Stepwise mutation of a helical minibinder against a macro domain from Pricia sp.

The target was a macro domain-containing protein from Pricia sp.; macro domains are best known for binding ADP-ribose and related molecules. The sequence used may be one domain of a longer protein.

Target sequence: MAIVKENLWNEVDHPSLYVVTTNAFIKKNGDLVMGAGAAQQAVNGLPTIARECAKVITHGETYGFRIVRRPTDTHRGFGIFQVKRFWMEDADTKLIEISAGSLIAYAINHSGVSIRMNYPGIGNGKLSKEEVAPLIDELANYVTICYY

The binder was a 68-residue minibinder with an N-terminal loop and helices that present side chains to the target.

Starting design: QGTDVDNPTKEEYELLRKTFKIFVKVMKGEGIYDMNIIRQRFTDIVEATKPSELLKLHEKVVELHRQQ

Predicted structure:
Amino acid sequence: MAIVKENLWNEVDHPSLYVVTTNAFIKKNGDLVMGAGAAQQAVNGLPTIARECAKVITHGETYGFRIVRRPTDTHRGFGIFQVKRFWMEDADTKLIEISAGSLIAYAINHSGVSIRMNYPGIGNGKLSKEEVAPLIDELANYVTICYY
Amino acid sequence: QGTDVDNPTKEEYELLRKTFKIFVKVMKGEGIYDMNIIRQRFTDIVEATKPSELLKLHEKVVELHRQQ
Repeated sequence: MAIVKENLWNEVDHPSLYVVTTNAFIKKNGDLVMGAGAAQQAVNGLPTIARECAKVITHGETYGFRIVRRPTDTHRGFGIFQVKRFWMEDADTKLIEISAGSLIAYAINHSGVSIRMNYPGIGNGKLSKEEVAPLIDELANYVTICYY
Repeated sequence: QGTDVDNPTKEEYELLRKTFKIFVKVMKGEGIYDMNIIRQRFTDIVEATKPSELLKLHEKVVELHRQQ
């Protein structure tokens, strides 16, 4: 797998898993705050996804990689990669490390699944690619990491 | 209509980012240290604030901090 300049949502063969970076904050209406960027693009294509994301993190776990929709031979999977606790906070390098480790563990146990995610922690997360690169170096062996 | 926390403009995001940093200080100065409470209160305030009034919100938060 690699770090590449391409659209996250490019089609790949099943089983496939698309992962977006998120915060952990759930609004009073029960939806995860999705934010701008890749997570908002997911909302546009999957109208219920903000609620589905909230359901996988409402039990007090705020950090890690989480499967929201399982990949199958006929349907794309969807997952979240938590990089920060709140929509107004910067990305946290410790949270990125935790999420990367969790996703590596998933990838090792699901070697037939093609996994794609957006580059974590840049943009509104306020980290530079240089700060993030060492945190995702190992992850890039298992996952296609897309940036724009 | 209030501010959409899911899709703020870049300018709204940057202003709110500055506001939140000061808001945390104000809440702690009032004896509120639970970040989950602070985050929920901030989100509620932003969702109740028109985008055109976000600068006014920022100025209020700055003034509250100054008074402490």

The starting design was modelled against a surface formed mostly by target loops. At its centre lay the target stretch K84 to D90, which includes F86, W87 and M88. On one side were target residues F25, K27, K28, V33 and M34, and on the other N124 and K126. From the binder's loop, V5 rested against target V33 and W87, while D6 formed a salt bridge with target K27 and an H-bond to the backbone of target M34. From helix 1, Y13, L16, R17 and F20 covered the central stretch, with R17 paired to target D90 and E14 to target K126. From helix 2, R39 met target F25, R85 and F86 and formed a salt bridge with target E89, F42 lay against target F86, W87 and M88, and T43 formed an H-bond to target W87. Binder Q40 and D44 sat near target K28, and V46 touched target W87.

All structures here are computational models, and whether each change helped or hurt binding was likewise predicted by computation, with no measurement to confirm it. At each step, mutations were made in the best design so far, called the reference.

1. Step 1 tested D6E, in the N-terminal loop. The mutation is predicted to diminish binding, and the reference was retained. In the starting design, D6 paired with target K27, touched V33 and formed an H-bond to the backbone of M34. E6 kept all of these and added a backbone-to-backbone H-bond with target G35. The only listed loss was elsewhere, where binder D44 no longer packed against target K28. Glutamate has the same charge as aspartate but is longer, so a poorer fit is possible, though the contacts do not show one.

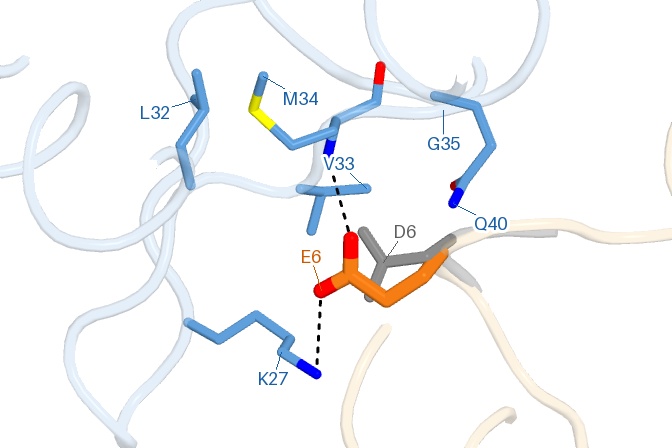
Close-up of D6E, with the old side chain in gray, the new one in orange and target residues, including K27, V33, M34 and G35, in blue. Only one of the repeated predictions is pictured each time, with dashes for its possible hydrogen bonds; the discussion ignores those that don't recur across predictions.

2. Step 2 tested D6N at the same loop position. It is computed to be neutral, with predicted affinity about the same, and the reference did not change. N6 kept the H-bond to the backbone of target M34 but lost the salt bridge with K27 and the contact with V33. Asparagine is close to aspartate in size but carries no charge. The result suggests that the charge pairing with K27 contributed little overall.

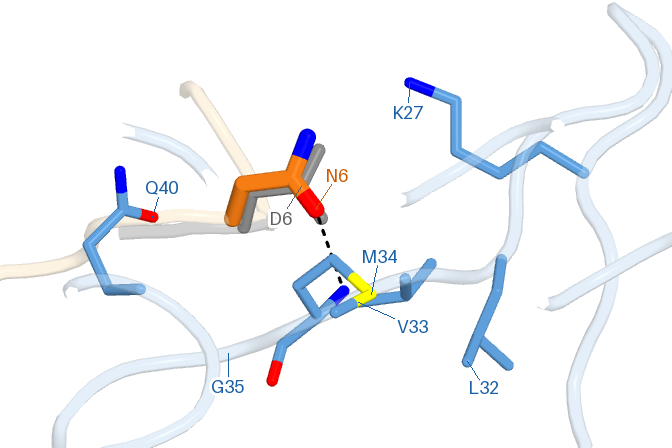
Close-up of D6N, with target residues K27, V33, M34 and G35 among those drawn.

3. Step 3 combined N7L in the loop with F20L in helix 1. Predicted affinity is far lower, and the reference was retained. N7 had been only marginally in contact with target A36, whereas L7 packed against both A36 and target Q40. F20 had covered target F86, M88 and E89, and L20 reached only the first two. Other contacts also went: V5 with V33, the H-bond from Y13 to K84, and F42 with W87. Leucine lacks the aromatic ring of phenylalanine, which may have weakened the cover over this patch, but the two mutations were not separated.

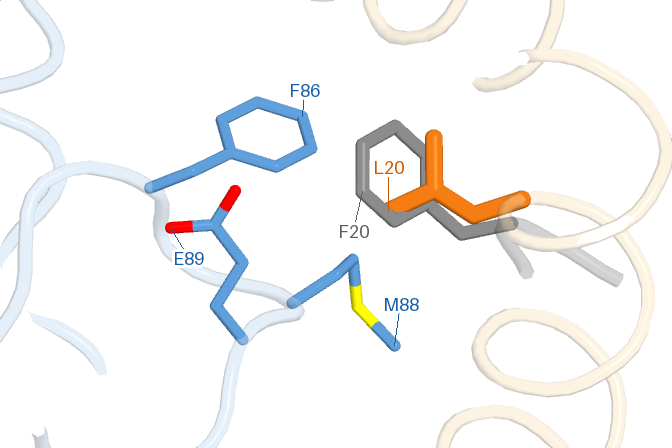
Close-up of F20L, with target residues F86, M88 and E89.

4. Step 4 combined R17T in helix 1 with Q40N in helix 2. The pair is computed to be strongly unfavorable, and the reference stayed in place. R17 had formed a salt bridge with target D90 and lay along K126, despite their like charges. T17 was left with only a slight contact with M88. Binder Q40 had packed against target F25 and K28, and N40 gave these up for an H-bond to target H59. D44 also lost its packing on K28. Losing the positive charge opposite D90 is a plausible contributor, but the share of each mutation is unknown.

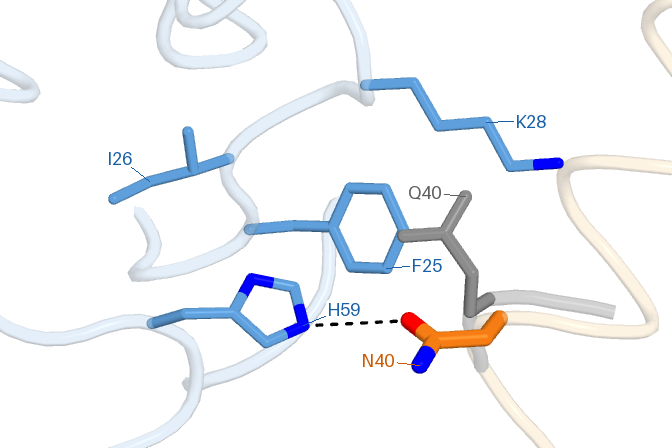
Close-up of Q40N, with target residues F25, I26, K28 and H59.

5. Step 5 combined V5I in the loop with R39Y in helix 2. The pair is expected to help binding, and the double mutant became the new reference. I5 kept the contacts of V5 with target V33 and W87 and added one with K27. Y39 still covered target F25, R85 and F86, and it replaced the salt bridge with E89 by an H-bond and packing against the same residue. A few contacts were lost: F20 with E89, binder Q40 with F25, and D44's packing on K28. Tyrosine offers both an aromatic ring and a polar group, which may suit a site where F25 and F86 lie near E89. The gain cannot be assigned to either mutation alone.

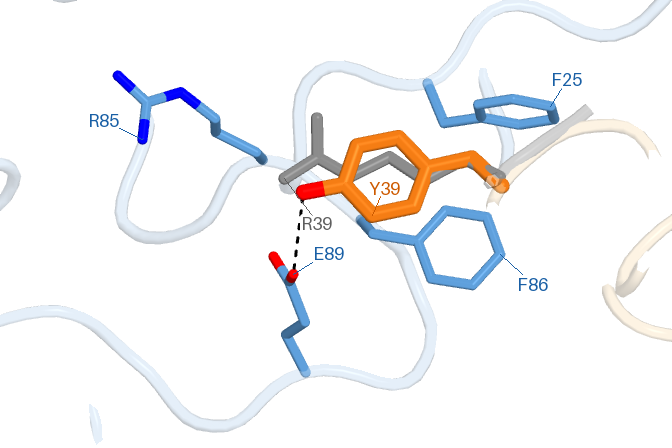
Close-up of R39Y, with target residues F25, R85, F86 and E89.

6. Step 6 tested Y13L, in helix 1. The mutation is predicted to be very harmful, and the reference from step 5 was kept. Y13 had formed H-bonds to target K84 and to the backbone of N124 while packing against M88 and N124. L13 kept the packing and lost both H-bonds. Nearby, R17 gained H-bonds to the backbone of M88 and N124 but came close to the like-charged K84, while L16 lost M88 and F42 lost W87. Leucine has no polar side-chain group, so the lost H-bonds are the likeliest reason.

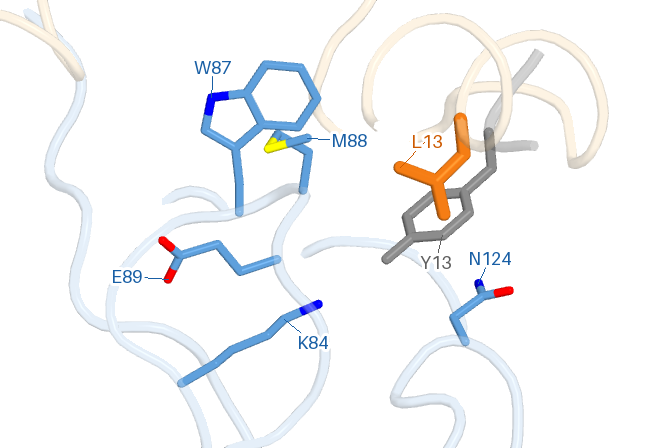
Close-up of Y13L, with target residues K84, M88 and N124 among those drawn.

7. Step 7 tested F20Y, in helix 1. The mutation is predicted to boost binding, and it was carried into the new reference. In the previous reference, F20 packed against target F86 and M88. Y20 kept both contacts, regained packing on E89 and formed an H-bond to that residue. Tyrosine keeps the aromatic ring and adds a hydroxyl, which probably accounts for the gain beside the polar E89.

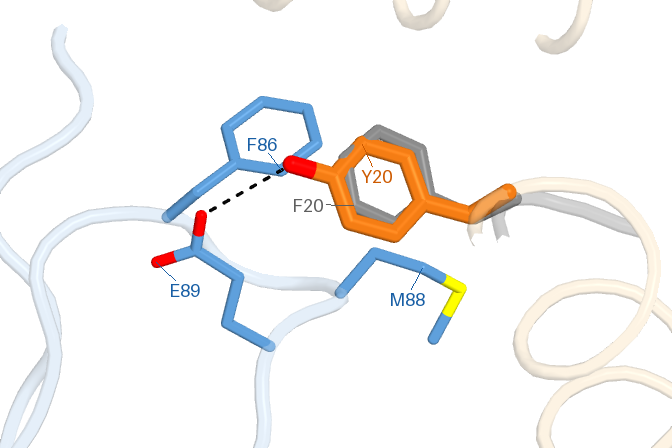
Close-up of F20Y, with target residues F86, M88 and E89.

8. Step 8 tested D6F, in the loop. It is predicted to be harmless, with affinity about level with the reference, which was not replaced. D6 had formed the salt bridge with target K27 and the H-bond to the backbone of M34. F6 gave up both and instead packed against K27, V33 and W87, keeping the backbone-to-backbone H-bond with G35. I5 lost its contacts with those same three residues. The new hydrophobic contacts may simply have offset what D6 and I5 gave up.

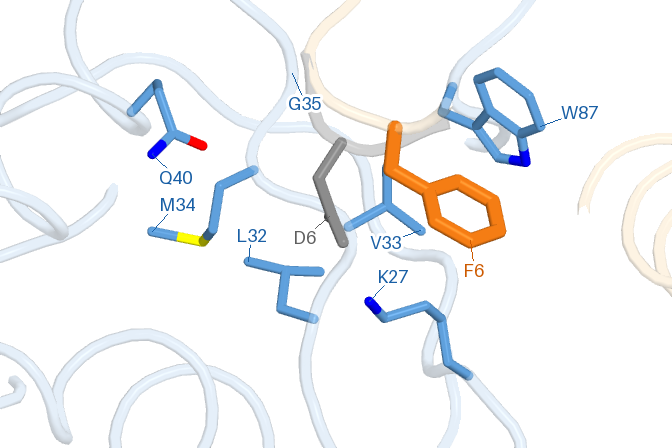
Close-up of D6F, with target residues K27, V33, M34, G35 and W87 among those drawn.

9. Step 9 combined Y13R in helix 1 with T43R in helix 2. Binding is expected to be hurt badly, and the reference was retained. Y13 had its H-bonds to target K84 and to the backbone of N124, and T43 packed against F25 with an H-bond to W87. The model could not place the double mutant on the target with confidence, so no new contacts can be described. An arginine at position 13 would bring positive charge toward K84, a possible source of repulsion, but the two mutations were not tested apart.

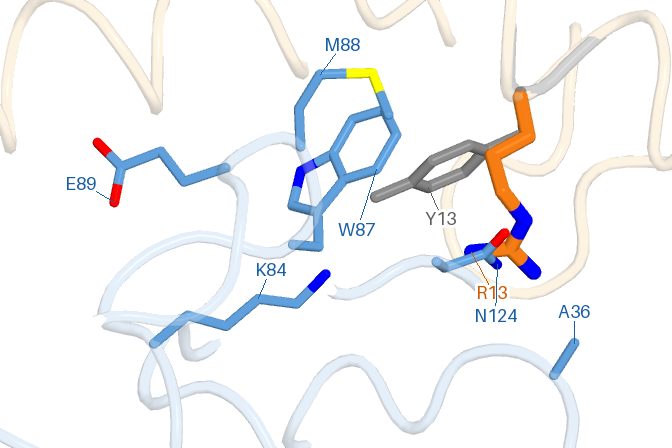
Close-up of Y13R, laid onto the earlier design's pose, with target residues K84, M88 and N124 among those drawn.

10. Step 10 combined K21R in helix 1 with Q40R in helix 2. Predicted affinity is much lower, and the reference remained as it was. At position 21, both lysine and arginine made only slight contact with target D90. Binder Q40 had packed against target K28. R40 instead reached F25 and formed H-bonds to H59 and to the backbone of I26. Elsewhere, Y13 lost its H-bond to K84 and V46 its contact with W87. The added positive charge near K28 may have been unwelcome, although the pairing leaves this uncertain.

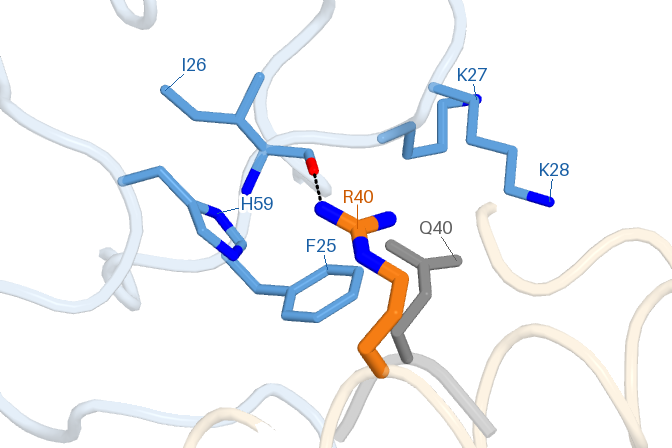
Close-up of Q40R, with target residues F25, I26, K28 and H59 among those drawn.

11. Step 11 tested T43M, in helix 2. The mutation is computed to be strongly unfavorable, and the reference was kept. T43 had packed against target F25 and formed an H-bond to W87. M43 packed against both residues but made no H-bond. The H-bond from Y13 to K84, the backbone-to-backbone H-bond between D6 and G35, and the contact of binder Q40 with K28 also disappeared, while Y13 gained contact with W87. Methionine is larger than threonine and lacks its hydroxyl, and either difference could have contributed.

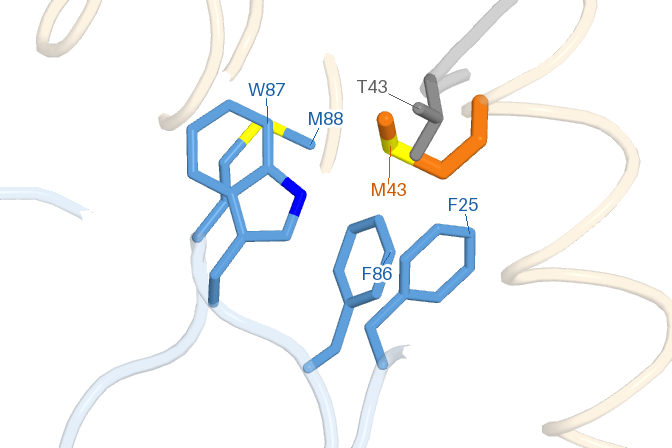
Close-up of T43M, with target residues F25, F86, W87 and M88.

12. Step 12 combined K10Y with K21N, both in helix 1. The pair is predicted to be harmful, and the reference was retained. K10 had sat near the like-charged target K126, and K21 had grazed D90. Neither Y10 nor N21 kept a steady contact with the target. Y13 gained an H-bond to the backbone of W87, and R17 was no longer close to K126. These changes do not explain the result, since removing like charges from each other's vicinity would not ordinarily be expected to hurt.

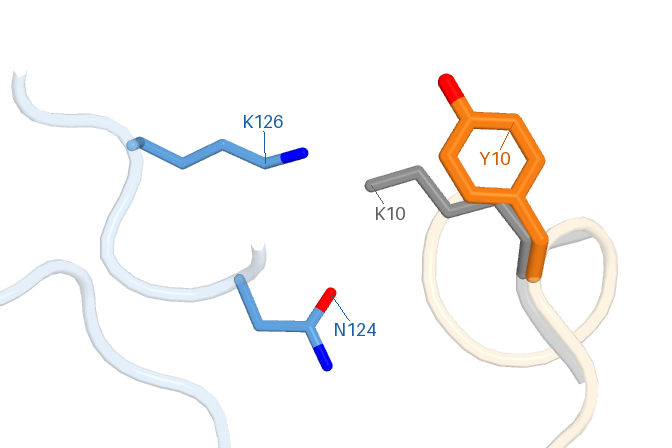
Close-up of K10Y, with target residues N124 and K126.

13. Step 13 combined G2L with T3V, near the start of the N-terminal loop. Predicted affinity is higher, and the double mutant became the new reference. Neither residue had a steady contact with the target before the change, and neither L2 nor V3 made one after it. The contacts therefore give no reason for the gain, and the two mutations were not separated.

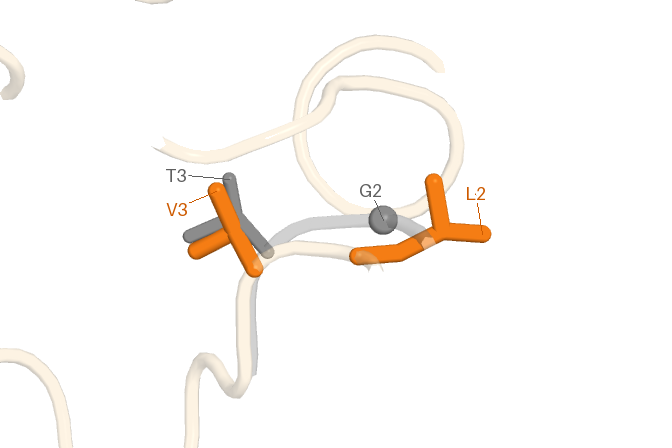
Close-up of G2L and T3V, with no target residue close enough to be drawn.

14. Step 14 combined Q40F with F42W, both in helix 2. The pair is expected to hurt binding, and the reference from step 13 was kept. Binder Q40 had packed against target K28, and F40 covered F25, K28 and H59. W42 touched the same three residues as F42 had: F86, W87 and M88. Binder N7 gained contact with target Q40 and N36 an H-bond to H59, but L16 lost W87. Both new side chains are larger, so crowding is possible, though the contacts alone do not account for the loss.

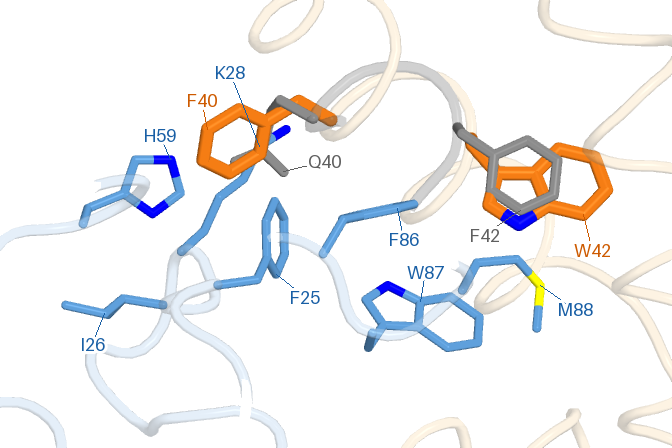
Close-up of Q40F and F42W, with target residues F25, K28, H59, F86, W87 and M88 among those drawn.

15. Step 15 tested Q40I, in helix 2. The mutation is predicted to diminish binding by a large margin, and the reference did not change. Binder Q40 had packed against target K28, whereas I40 packed against F25 instead. Isoleucine has no polar side-chain group, which may make it a poor neighbour for the charged K28.

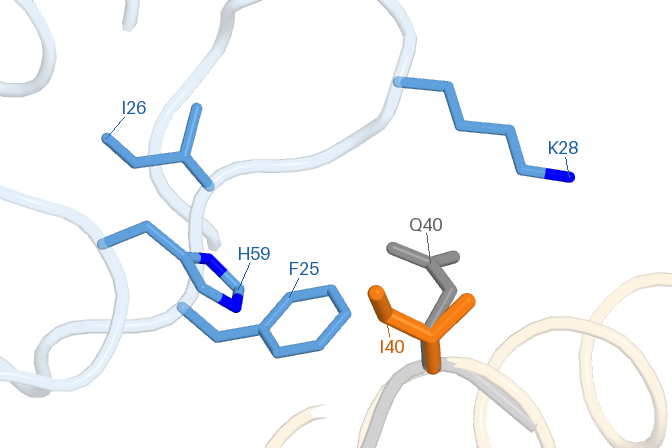
Close-up of Q40I, with target residues F25, I26, K28 and H59.

16. Step 16 combined L16S in helix 1 with F42L in helix 2. The pair is computed to be highly unfavorable, and the reference was retained. L16 had packed against target W87 and M88, and S16 kept only M88. F42 had covered F86, W87 and M88, and L42 likewise kept only M88. Y13 moved from M88 to W87, and binder Q40 lost K28. Both replacements are smaller, and less hydrophobic cover over F86 and W87 is a reasonable explanation, though the two effects cannot be divided.

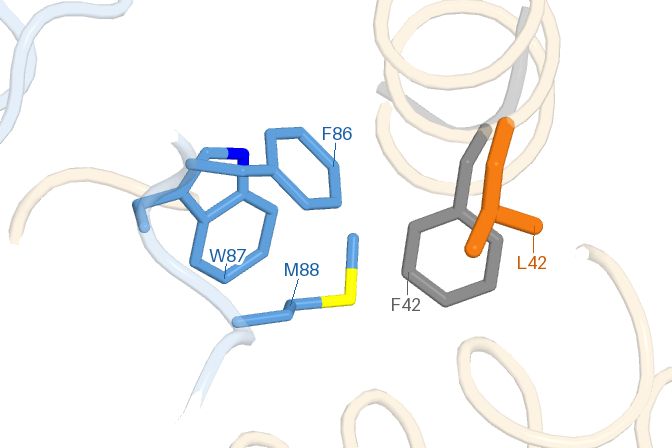
Close-up of F42L, with target residues F86, W87 and M88.

The overall best design was the reference set at step 13. It differs from the starting design by G2L, T3V, V5I, F20Y and R39Y, and its predicted affinity is far higher than that of the start.

Final design: QLVDIDNPTKEEYELLRKTYKIFVKVMKGEGIYDMNIIYQRFTDIVEATKPSELLKLHEKVVELHRQQ

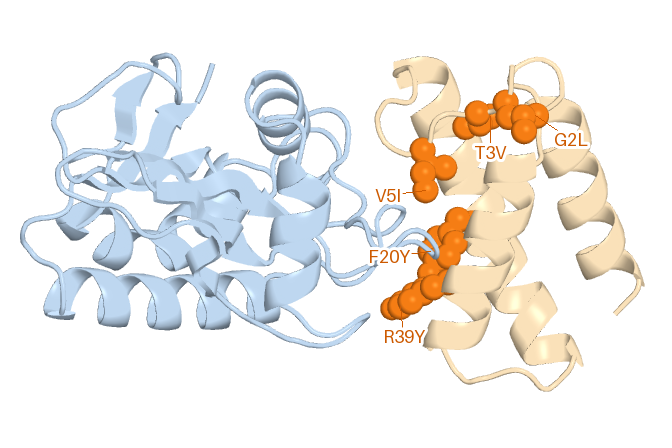
The whole final complex, with the target in pale blue, the binder in pale orange and the side chains that differ from the start as orange spheres.

Taken together, the predictions favor a binder that covers target F86, W87 and M88 with hydrophobic and aromatic side chains and places polar groups where the edges of that patch call for them. The clearest single results came from helix 1. Position 13 favors tyrosine, which combines packing with H-bonds to target K84 and the backbone of N124; leucine was much worse, and arginine failed alongside a second mutation. Position 20 also favors tyrosine, whose ring covers F86 and M88 while its hydroxyl serves E89. Leucine there appeared only in a poor double mutant.

In helix 2, position 43 favors the small, polar threonine beside F25 and W87 over methionine. Position 40 favors glutamine near K28: isoleucine alone was much worse, and asparagine, arginine and phenylalanine all appeared in unfavorable pairs. More contacts there did not guarantee a better prediction. Tyrosine at position 39 and isoleucine at position 5 came with a gain, but only together. Keeping L16, R17 and F42 seems prudent, since every change at those positions came in a pair that was predicted to lose affinity.

The loop at position 6 was more tolerant. Asparagine and phenylalanine were about as good as aspartate, while glutamate was worse despite keeping the salt bridge with K27, so that charge alone is a poor guide. Positions 2 and 3 accepted hydrophobic residues with a predicted gain that their contacts leave unexplained. The main things to avoid are removing polar groups that serve K84, N124 or W87, trimming the hydrophobic cover over W87, and adding positive charge near K84 or K28, with the last point resting only on paired mutations.